# Designing a minibinder against Cmr5, around a methionine

A methionine, with its flexible, oily side chain, sits on a helix of Cmr5, the CRISPR type III-B/RAMP module-associated protein from Desulfobacterales. Nearby are a leucine, a proline, a tyrosine and an arginine, making a site that is part greasy and part polar. Our binder is a 64-residue miniprotein. Every structure and binding effect described here is computed, and none is measured.

Target sequence: MLKNQKYSDAVFFSINGLANEDKMTAKRYKSLCKRSGGIFRTVGLVQFVTFIEAKGKKEKHYAWLSEHLRTEMDKVGALKSKGTEDYLANIRRLNLPEYMQASRNMLTLLQWHKRIGEILIEGTADDTEGE

Starting binder sequence: SQKEVYKALWADVKQAKDKDERLRLVRSSPLLSAAGLEQWEIDSIFGYAKDAPDAQERSIREAP

Modelled complex:
Amino acid sequence: MLKNQKYSDAVFFSINGLANEDKMTAKRYKSLCKRSGGIFRTVGLVQFVTFIEAKGKKEKHYAWLSEHLRTEMDKVGALKSKGTEDYLANIRRLNLPEYMQASRNMLTLLQWHKRIGEILIEGTADDTEGE
Amino acid sequence: SQKEVYKALWADVKQAKDKDERLRLVRSSPLLSAAGLEQWEIDSIFGYAKDAPDAQERSIREAP
Repeated sequence: MLKNQKYSDAVFFSINGLANEDKMTAKRYKSLCKRSGGIFRTVGLVQFVTFIEAKGKKEKHYAWLSEHLRTEMDKVGALKSKGTEDYLANIRRLNLPEYMQASRNMLTLLQWHKRIGEILIEGTADDTEGE
Repeated sequence: SQKEVYKALWADVKQAKDKDERLRLVRSSPLLSAAGLEQWEIDSIFGYAKDAPDAQERSIREAP
């Protein structure tokens, strides 16, 4: 399996997992996926993951993205984790080369989330939702 | 080549005592201008310097 196909398949699996979920929340998730790559490029890996996890405590679509990205990073071999606390700890422990590779791999997943979210999730959510 | 830049920069910053020293080392490094990095990669290196554990915390991570 080609590396891009592995990443896109992981994202496709995650988004298909939303098929029976609340449609308004799925629209908010789609909007978040559209903006997430830009947020990531602005704040970097640690700040991004911490932000998404913190927002996920209150907002379900952020919780979905947080868990999707954690499991996708594990599936594609970019960063192993046993759960949220382990995931955050492992990110903090990366040396600089590992951190940059994980950052590149995360950005690839976020780009697929934007593309596949556009394809698989109908409608639009309020663009102010992603704050 | 980019991986070699990251390794060289890591060798500089891993012994830093705190965030201010990590940021100073990154800001002063000639490797950033020489490597042809994209802006998001440069920004990510600064983010690492801000958020990485100190040398003391890092040695705990490496213990068995």

The methionine is the target's M100. From helix 1, the binder's Y6, K7, L9 and W10 cover the target's N95, L96, P97 and M100, while Q2 and Y6 hydrogen-bond to its R104. From helix 4, the binder's W40 lies against the target's R41, S103, R104 and L107, and E41 forms a salt bridge with R104. The binder's S44 and I45 also touch M100, and its Y48 hydrogen-bonds to the backbone of target L94.

Each variant is built on the best design so far and compared with it. Mutations always refer to the binder.

## D43F + S44D

What happens when helix 4 takes D43F + S44D? The pair is predicted to be strongly deleterious. D43 only grazes the target's R41, and S44 rests against its M100. The model cannot place the variant with confidence, so its new contacts are unknown. Shifting a negative charge toward the methionine may be costly, but so may the added ring.

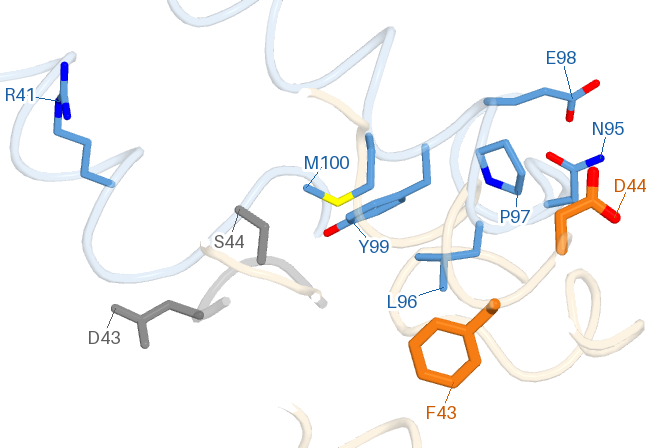
S44D and D43F laid onto the earlier design's pose near target R41, Y99 and M100, with old side chains gray, new ones orange and target residues blue. Only one of the repeated predictions is pictured each time, with dashes for its possible hydrogen bonds; the text follows the consensus of the predictions, so the two can differ.

## Y6V + D43F

How does Y6V + D43F fare? It is predicted to bind far worse, and no reliable pose emerges. Y6 covers the target's P97 and M100 and hydrogen-bonds to its R104, a span that valine is probably too short to match. D43F is present again, so the blame cannot be divided.

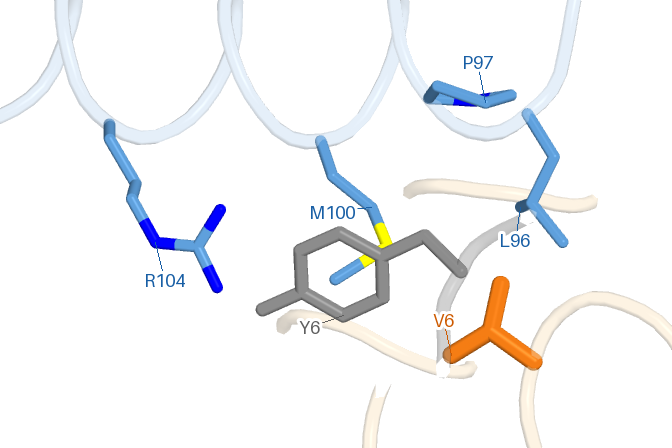
Y6V beside target L96, P97, M100 and R104.

## E41W + E57I

Can two glutamates turn hydrophobic, with E41W + E57I? The change is computed to be highly unfavorable. E41 pairs with the target's R104, and E57, on helix 5, with its R92. Neither replacement can form a salt bridge, which may explain why the model finds no convincing complex.

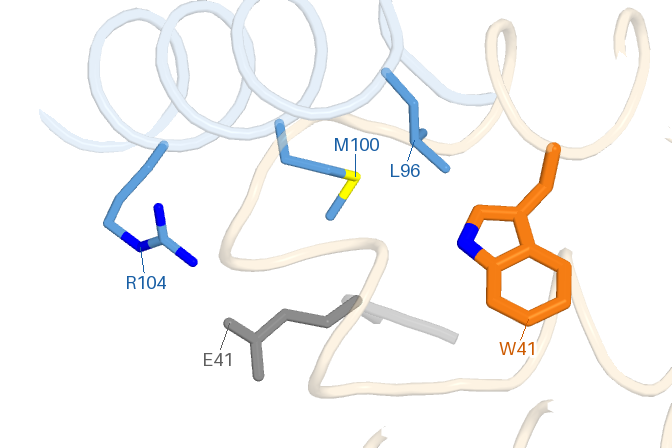
E41W laid onto the earlier design's pose, near target L96, M100 and R104.

## S44D + Y48F

What about S44D + Y48F? By the model, this variant is much less likely to bind, and its placement is uncertain. Y48 lies against the target's N95, L96 and Y99 and hydrogen-bonds to the L94 backbone. Phenylalanine keeps the ring but lacks the hydroxyl, a plausible cost, though S44D could be responsible too.

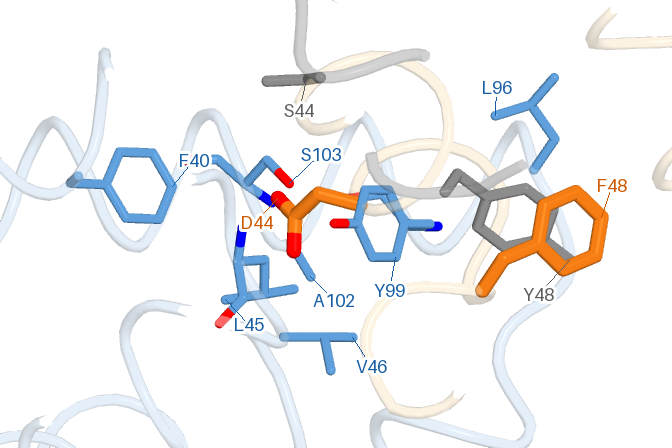
Y48F and S44D laid onto the earlier design's pose, near target L45, L96, Y99 and S103.

## D51N + A52L

What does D51N + A52L do at the end of helix 4? It is predicted to be beneficial, and becomes the best design so far. D51 sits against the target's V46, whereas N51 just brushes its Q47. Position 52, in the following loop, has no lasting target contact as either residue.

Elsewhere, binder Q2 loses its hydrogen bond to target R104, and binder L9 eases away from target L96. These contacts do not explain the gain, although removing a charge beside a hydrophobic valine might help.

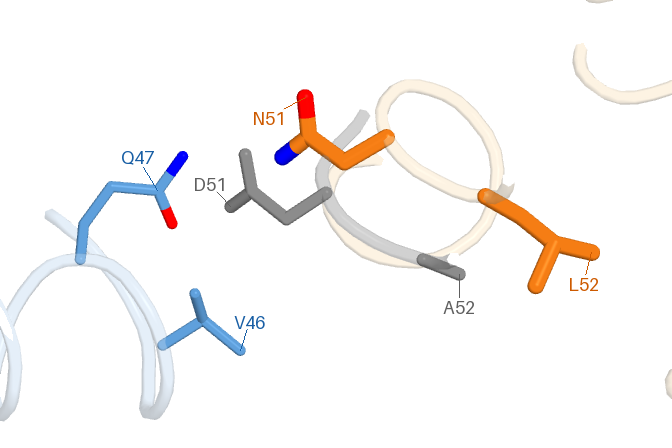
D51N and A52L near target V46 and Q47.

## Y6F + S44E

How does the design respond to Y6F + S44E? It is predicted to bind more tightly, so both mutations are carried forward alongside D51N + A52L.

Where S44 touches only the target's M100, E44 lies along G44, Y99 and M100 and hydrogen-bonds to Y99, S103 and the L45 backbone. Glutamate seems well suited here, with a carbon stem for the methionine and a carboxylate for the hydrogen-bond donors beyond it.

F6 gives up tyrosine's hydrogen bond to target R104 but packs against that arginine, still covering P97 and M100. Binder Q2 regains its bond to R104. The new network at position 44 is a tempting explanation, but neither mutation is tested alone.

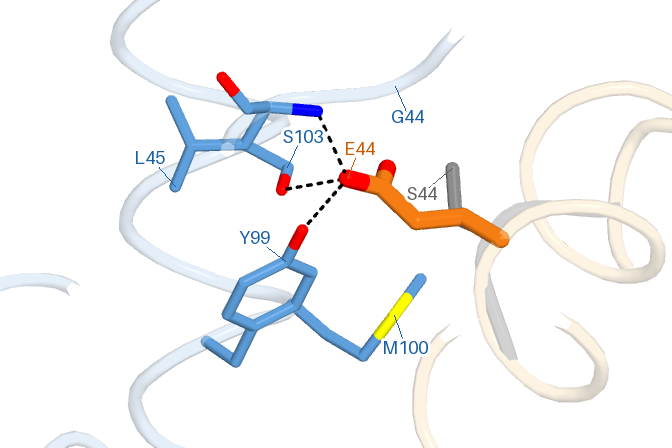
S44E among target G44, L45, Y99, M100 and S103.

## R22F + L37F

Is there room for two new rings, with R22F + L37F? The variant is predicted to bind far more weakly and has no dependable pose. R22, on helix 2, makes no regular target contact, and the loop residue L37 only skims the target's R104. Lost contacts explain little, so the trouble may lie within the binder's own fold.

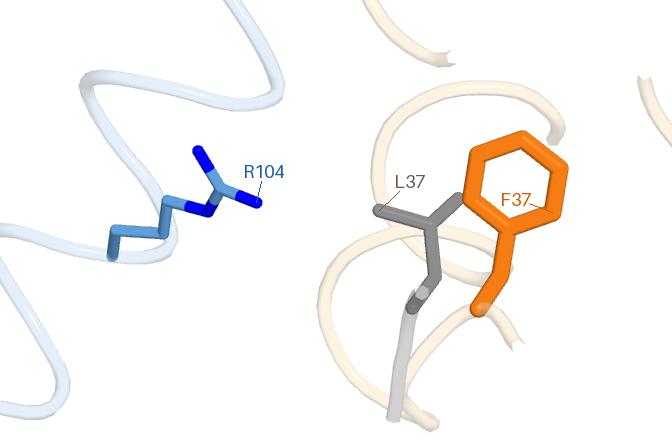
L37F laid onto the earlier design's pose, beside target R104.

## E44D + Q56F

What follows from E44D + Q56F? The pair is computed to be unfavorable. D44 keeps glutamate's hydrogen bonds but stops packing on the target's M100. Position 56, on helix 5, goes from no stable contact to a light touch on target L96.

The whole binder also shifts. Its L37, N51 and L52 pick up target M100, V46 and R92, respectively, while Q2 and F6 let go of R104 and K7 leaves P97. That weaker hold by helix 1 may be the cost.

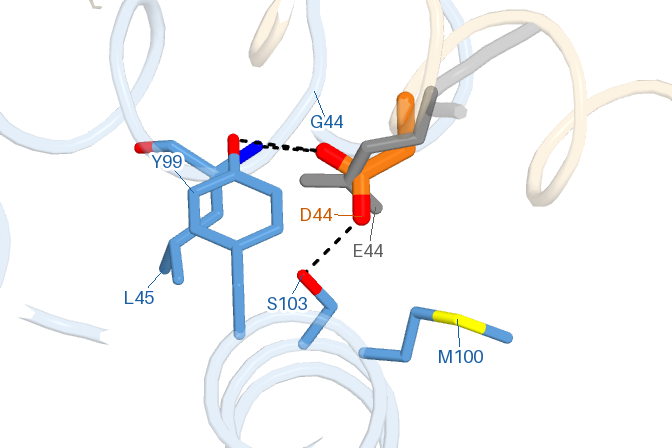
E44D with target G44, L45, Y99, M100 and S103.

## E44D + F46Y

And E44D + F46Y? This combination is predicted to be neutral, and the best design so far stands. D44 again holds the hydrogen bonds and loses target M100, while position 46 stays off the target with either ring. Added packing by binder L9, Y48 and N51, on target L96, L94 and V46, may compensate. Aspartate can apparently serve at position 44 in this setting.

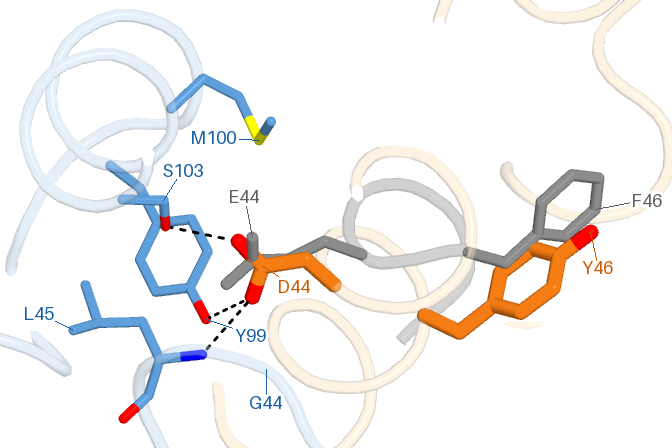
E44D and F46Y, with target L45, Y99, M100 and S103.

## L37F + E44D

Where does L37F + E44D leave the design? Much less likely to bind, by the model. F37 grazes the target's R104 just as leucine does, and D44 keeps all of glutamate's partners, including M100. Binder L9 gains target L96, and binder K7 loses target P97. Such small changes do not account for the drop. Because E44D is tolerated alongside F46Y, suspicion falls on L37F.

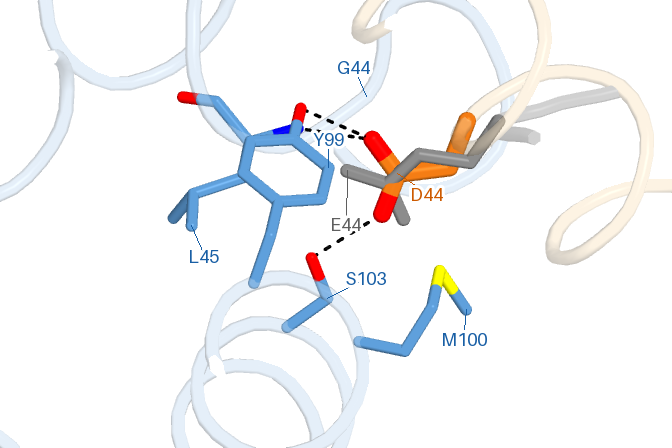
E44D near target G44, L45, Y99, M100 and S103.

## F6V + I45L

What is the effect of two hydrophobic swaps, F6V + I45L? The variant is predicted to bind worse. Binder L45 touches the target's L96 and M100, just as I45 does. V6 keeps target P97 and gains L96, but no longer reaches M100 or R104. Binder L9 also gains L96, while Q2 loses its bond to R104. The missing ring is the likelier cause, though it is not isolated.

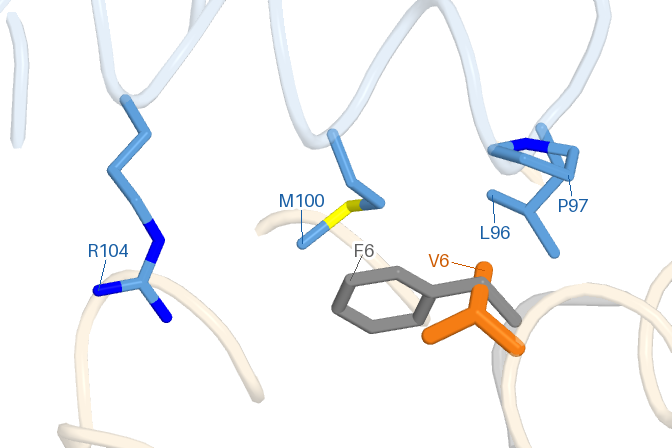
F6V beside target L96, P97, M100 and R104.

## D12F + L37F

How do the phenylalanines of D12F + L37F do? They are predicted to be severely deleterious, leaving no trustworthy pose. D12, on helix 1, has no persistent target contact to lose, and L37 has very little. All three variants containing L37F fare much worse, each with a different partner, which suggests that this loop position accommodates a ring poorly.

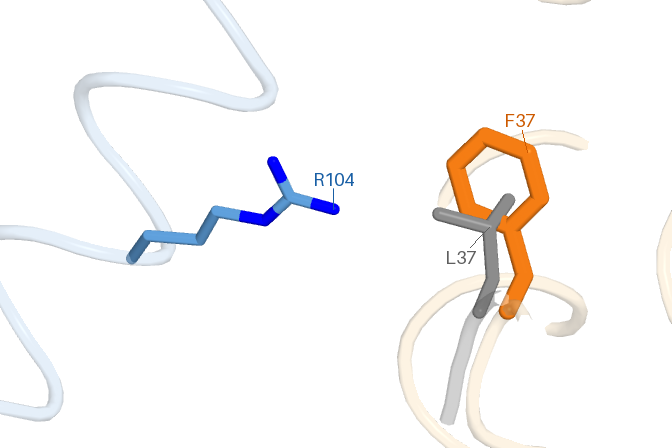
L37F next to target R104.

## L9T + R61M

What comes of L9T + R61M? The pair is computed to be very unfavorable, and the model cannot settle on a complex. L9 only brushes the target's L96, and R61, on helix 5, makes no steady contact, so the interface offers little explanation. Threonine is more polar than leucine and a poorer helix former, and might unsettle helix 1.

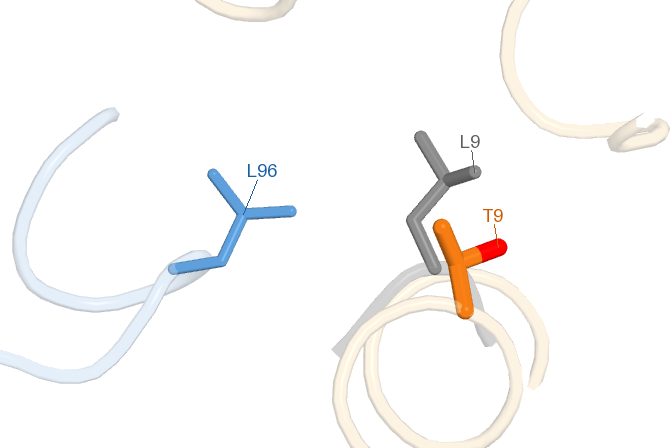
L9T next to target L96.

## W10L + E44D

How does W10L + E44D compare? It is predicted to bind much more weakly. W10 spans the target's N95, L96 and P97, but leucine covers only N95 and L96. D44 keeps its hydrogen bonds and loses target M100.

Binder F6 and L9 gain target L96, and N51 gains V46, while F6 loses R104 and K7 loses P97. With aspartate tolerated in another variant, the loss of tryptophan's broad face over the proline is the leading suspect.

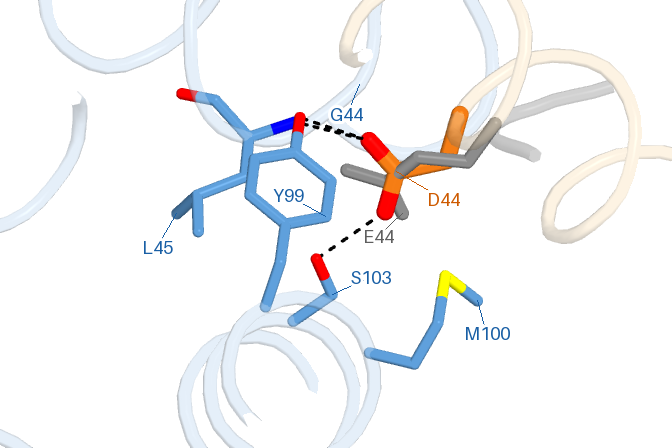
E44D alongside target G44, L45, Y99, M100 and S103.

## F6W + E41V

What does the model make of F6W + E41V? It finds the variant far less likely to bind and cannot position it reliably. F6 and E41 both touch the target's M100 and R104. Valine cannot keep the salt bridge, and tryptophan may crowd the space that phenylalanine fills.

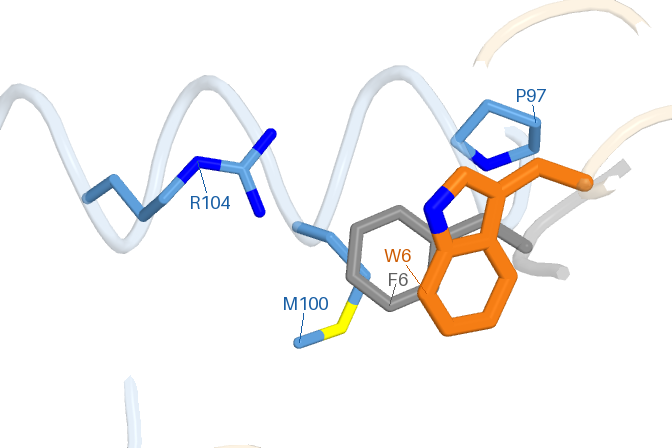
F6W by target P97, M100 and R104.

## F6R + E41D

What if the same positions take F6R + E41D? Predicted binding is again far worse, with no credible pose. Arginine replaces the ring with a positive charge close to the target's R104. Aspartate keeps the negative charge at position 41 but may not reach as well. The two effects cannot be separated.

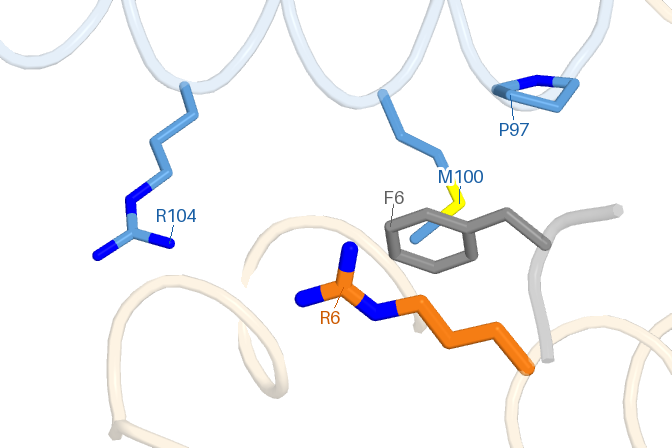
F6R by target P97, M100 and R104.

## K7S + E44P

How does K7S + E44P turn out? It is predicted to be highly deleterious, and the pose is unresolved. Serine shortens the side chain that rests on the target's P97. Proline removes the carboxylate that bonds to target L45, Y99 and S103, and may also distort helix 4.

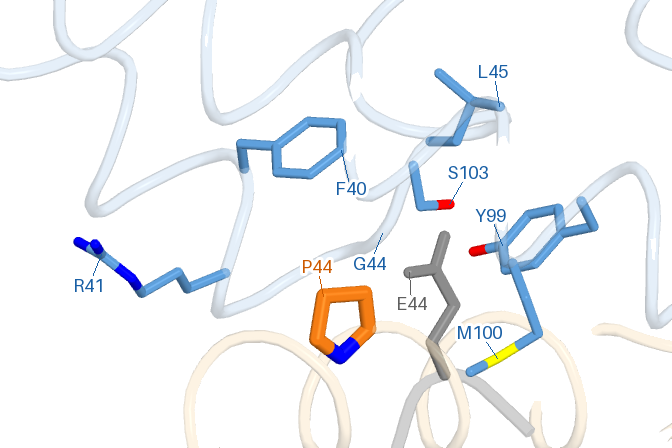
E44P among target G44, L45, Y99, M100 and S103.

## K7S + E41K

What about K7S + E41K? The variant is computed to be strongly unfavorable, with no well-defined complex. Lysine puts a positive charge where glutamate pairs with the target's R104, so repulsion is a natural inference. K7S may contribute by giving up contact with target P97.

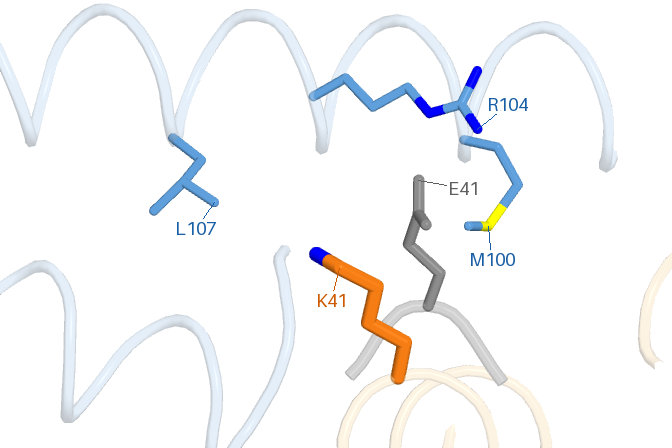
E41K laid onto the earlier design's pose, near target M100, R104 and L107.

## K7E + R61N

Does trading two positive residues, with K7E + R61N, matter? The change is predicted to be neutral and is not carried forward. E7 rests on the target's P97 as lysine does, suggesting that this contact depends on a long side chain more than on its charge. Position 61 remains without a steady target contact.

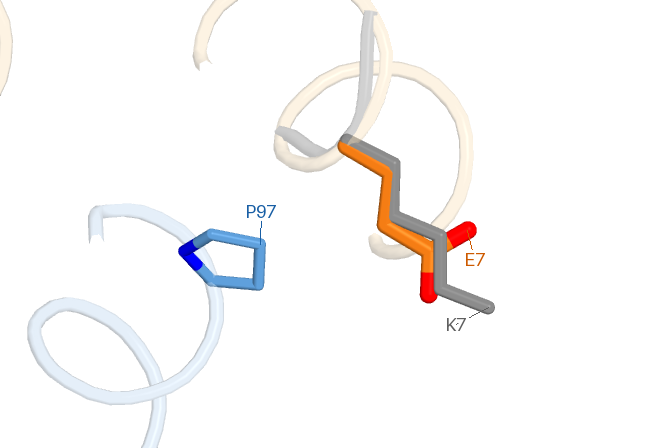
K7E against target P97.

## What this target wants

The best design overall carries Y6F + S44E + D51N + A52L. It is predicted to bind better than the starting design, with a confidently modelled interface.

Final binder sequence: SQKEVFKALWADVKQAKDKDERLRLVRSSPLLSAAGLEQWEIDEIFGYAKNLPDAQERSIREAP

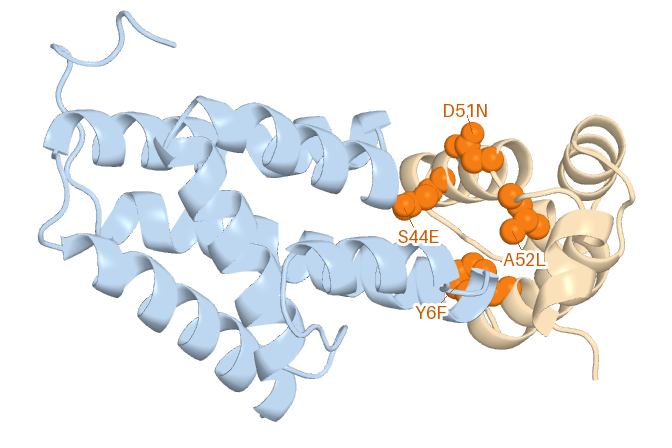
The final complex, with the target pale blue, the binder pale orange and the side chains that differ from the start as orange spheres.

The predictions favor hydrophobic cover over the target's L96, P97 and M100. On the binder, that means phenylalanine at 6, tryptophan at 10, a long side chain at 7 and an aliphatic residue such as isoleucine at 45. Binder W40 fills the neighboring surface around target F40, R41, R104 and L107, though it is never varied.

Around that patch, the model prefers well-placed polar groups. Binder E41 pairs with target R104, which Q2 also hydrogen-bonds, and every variant replacing E41 is predicted to bind far worse. Position 44 suits an acid that reaches target Y99, S103 and the L45 backbone, with glutamate covering M100 more consistently than aspartate. Tyrosine at 48 both packs and bonds to the target backbone at L94 and L96.

The predictions argue against small or positive residues at 6, a smaller side chain at 10, losing glutamate at 41, proline at 44 and phenylalanine at 37. Because all mutations come in pairs, these preferences are inferences, firmest where the same pattern recurs with different partners.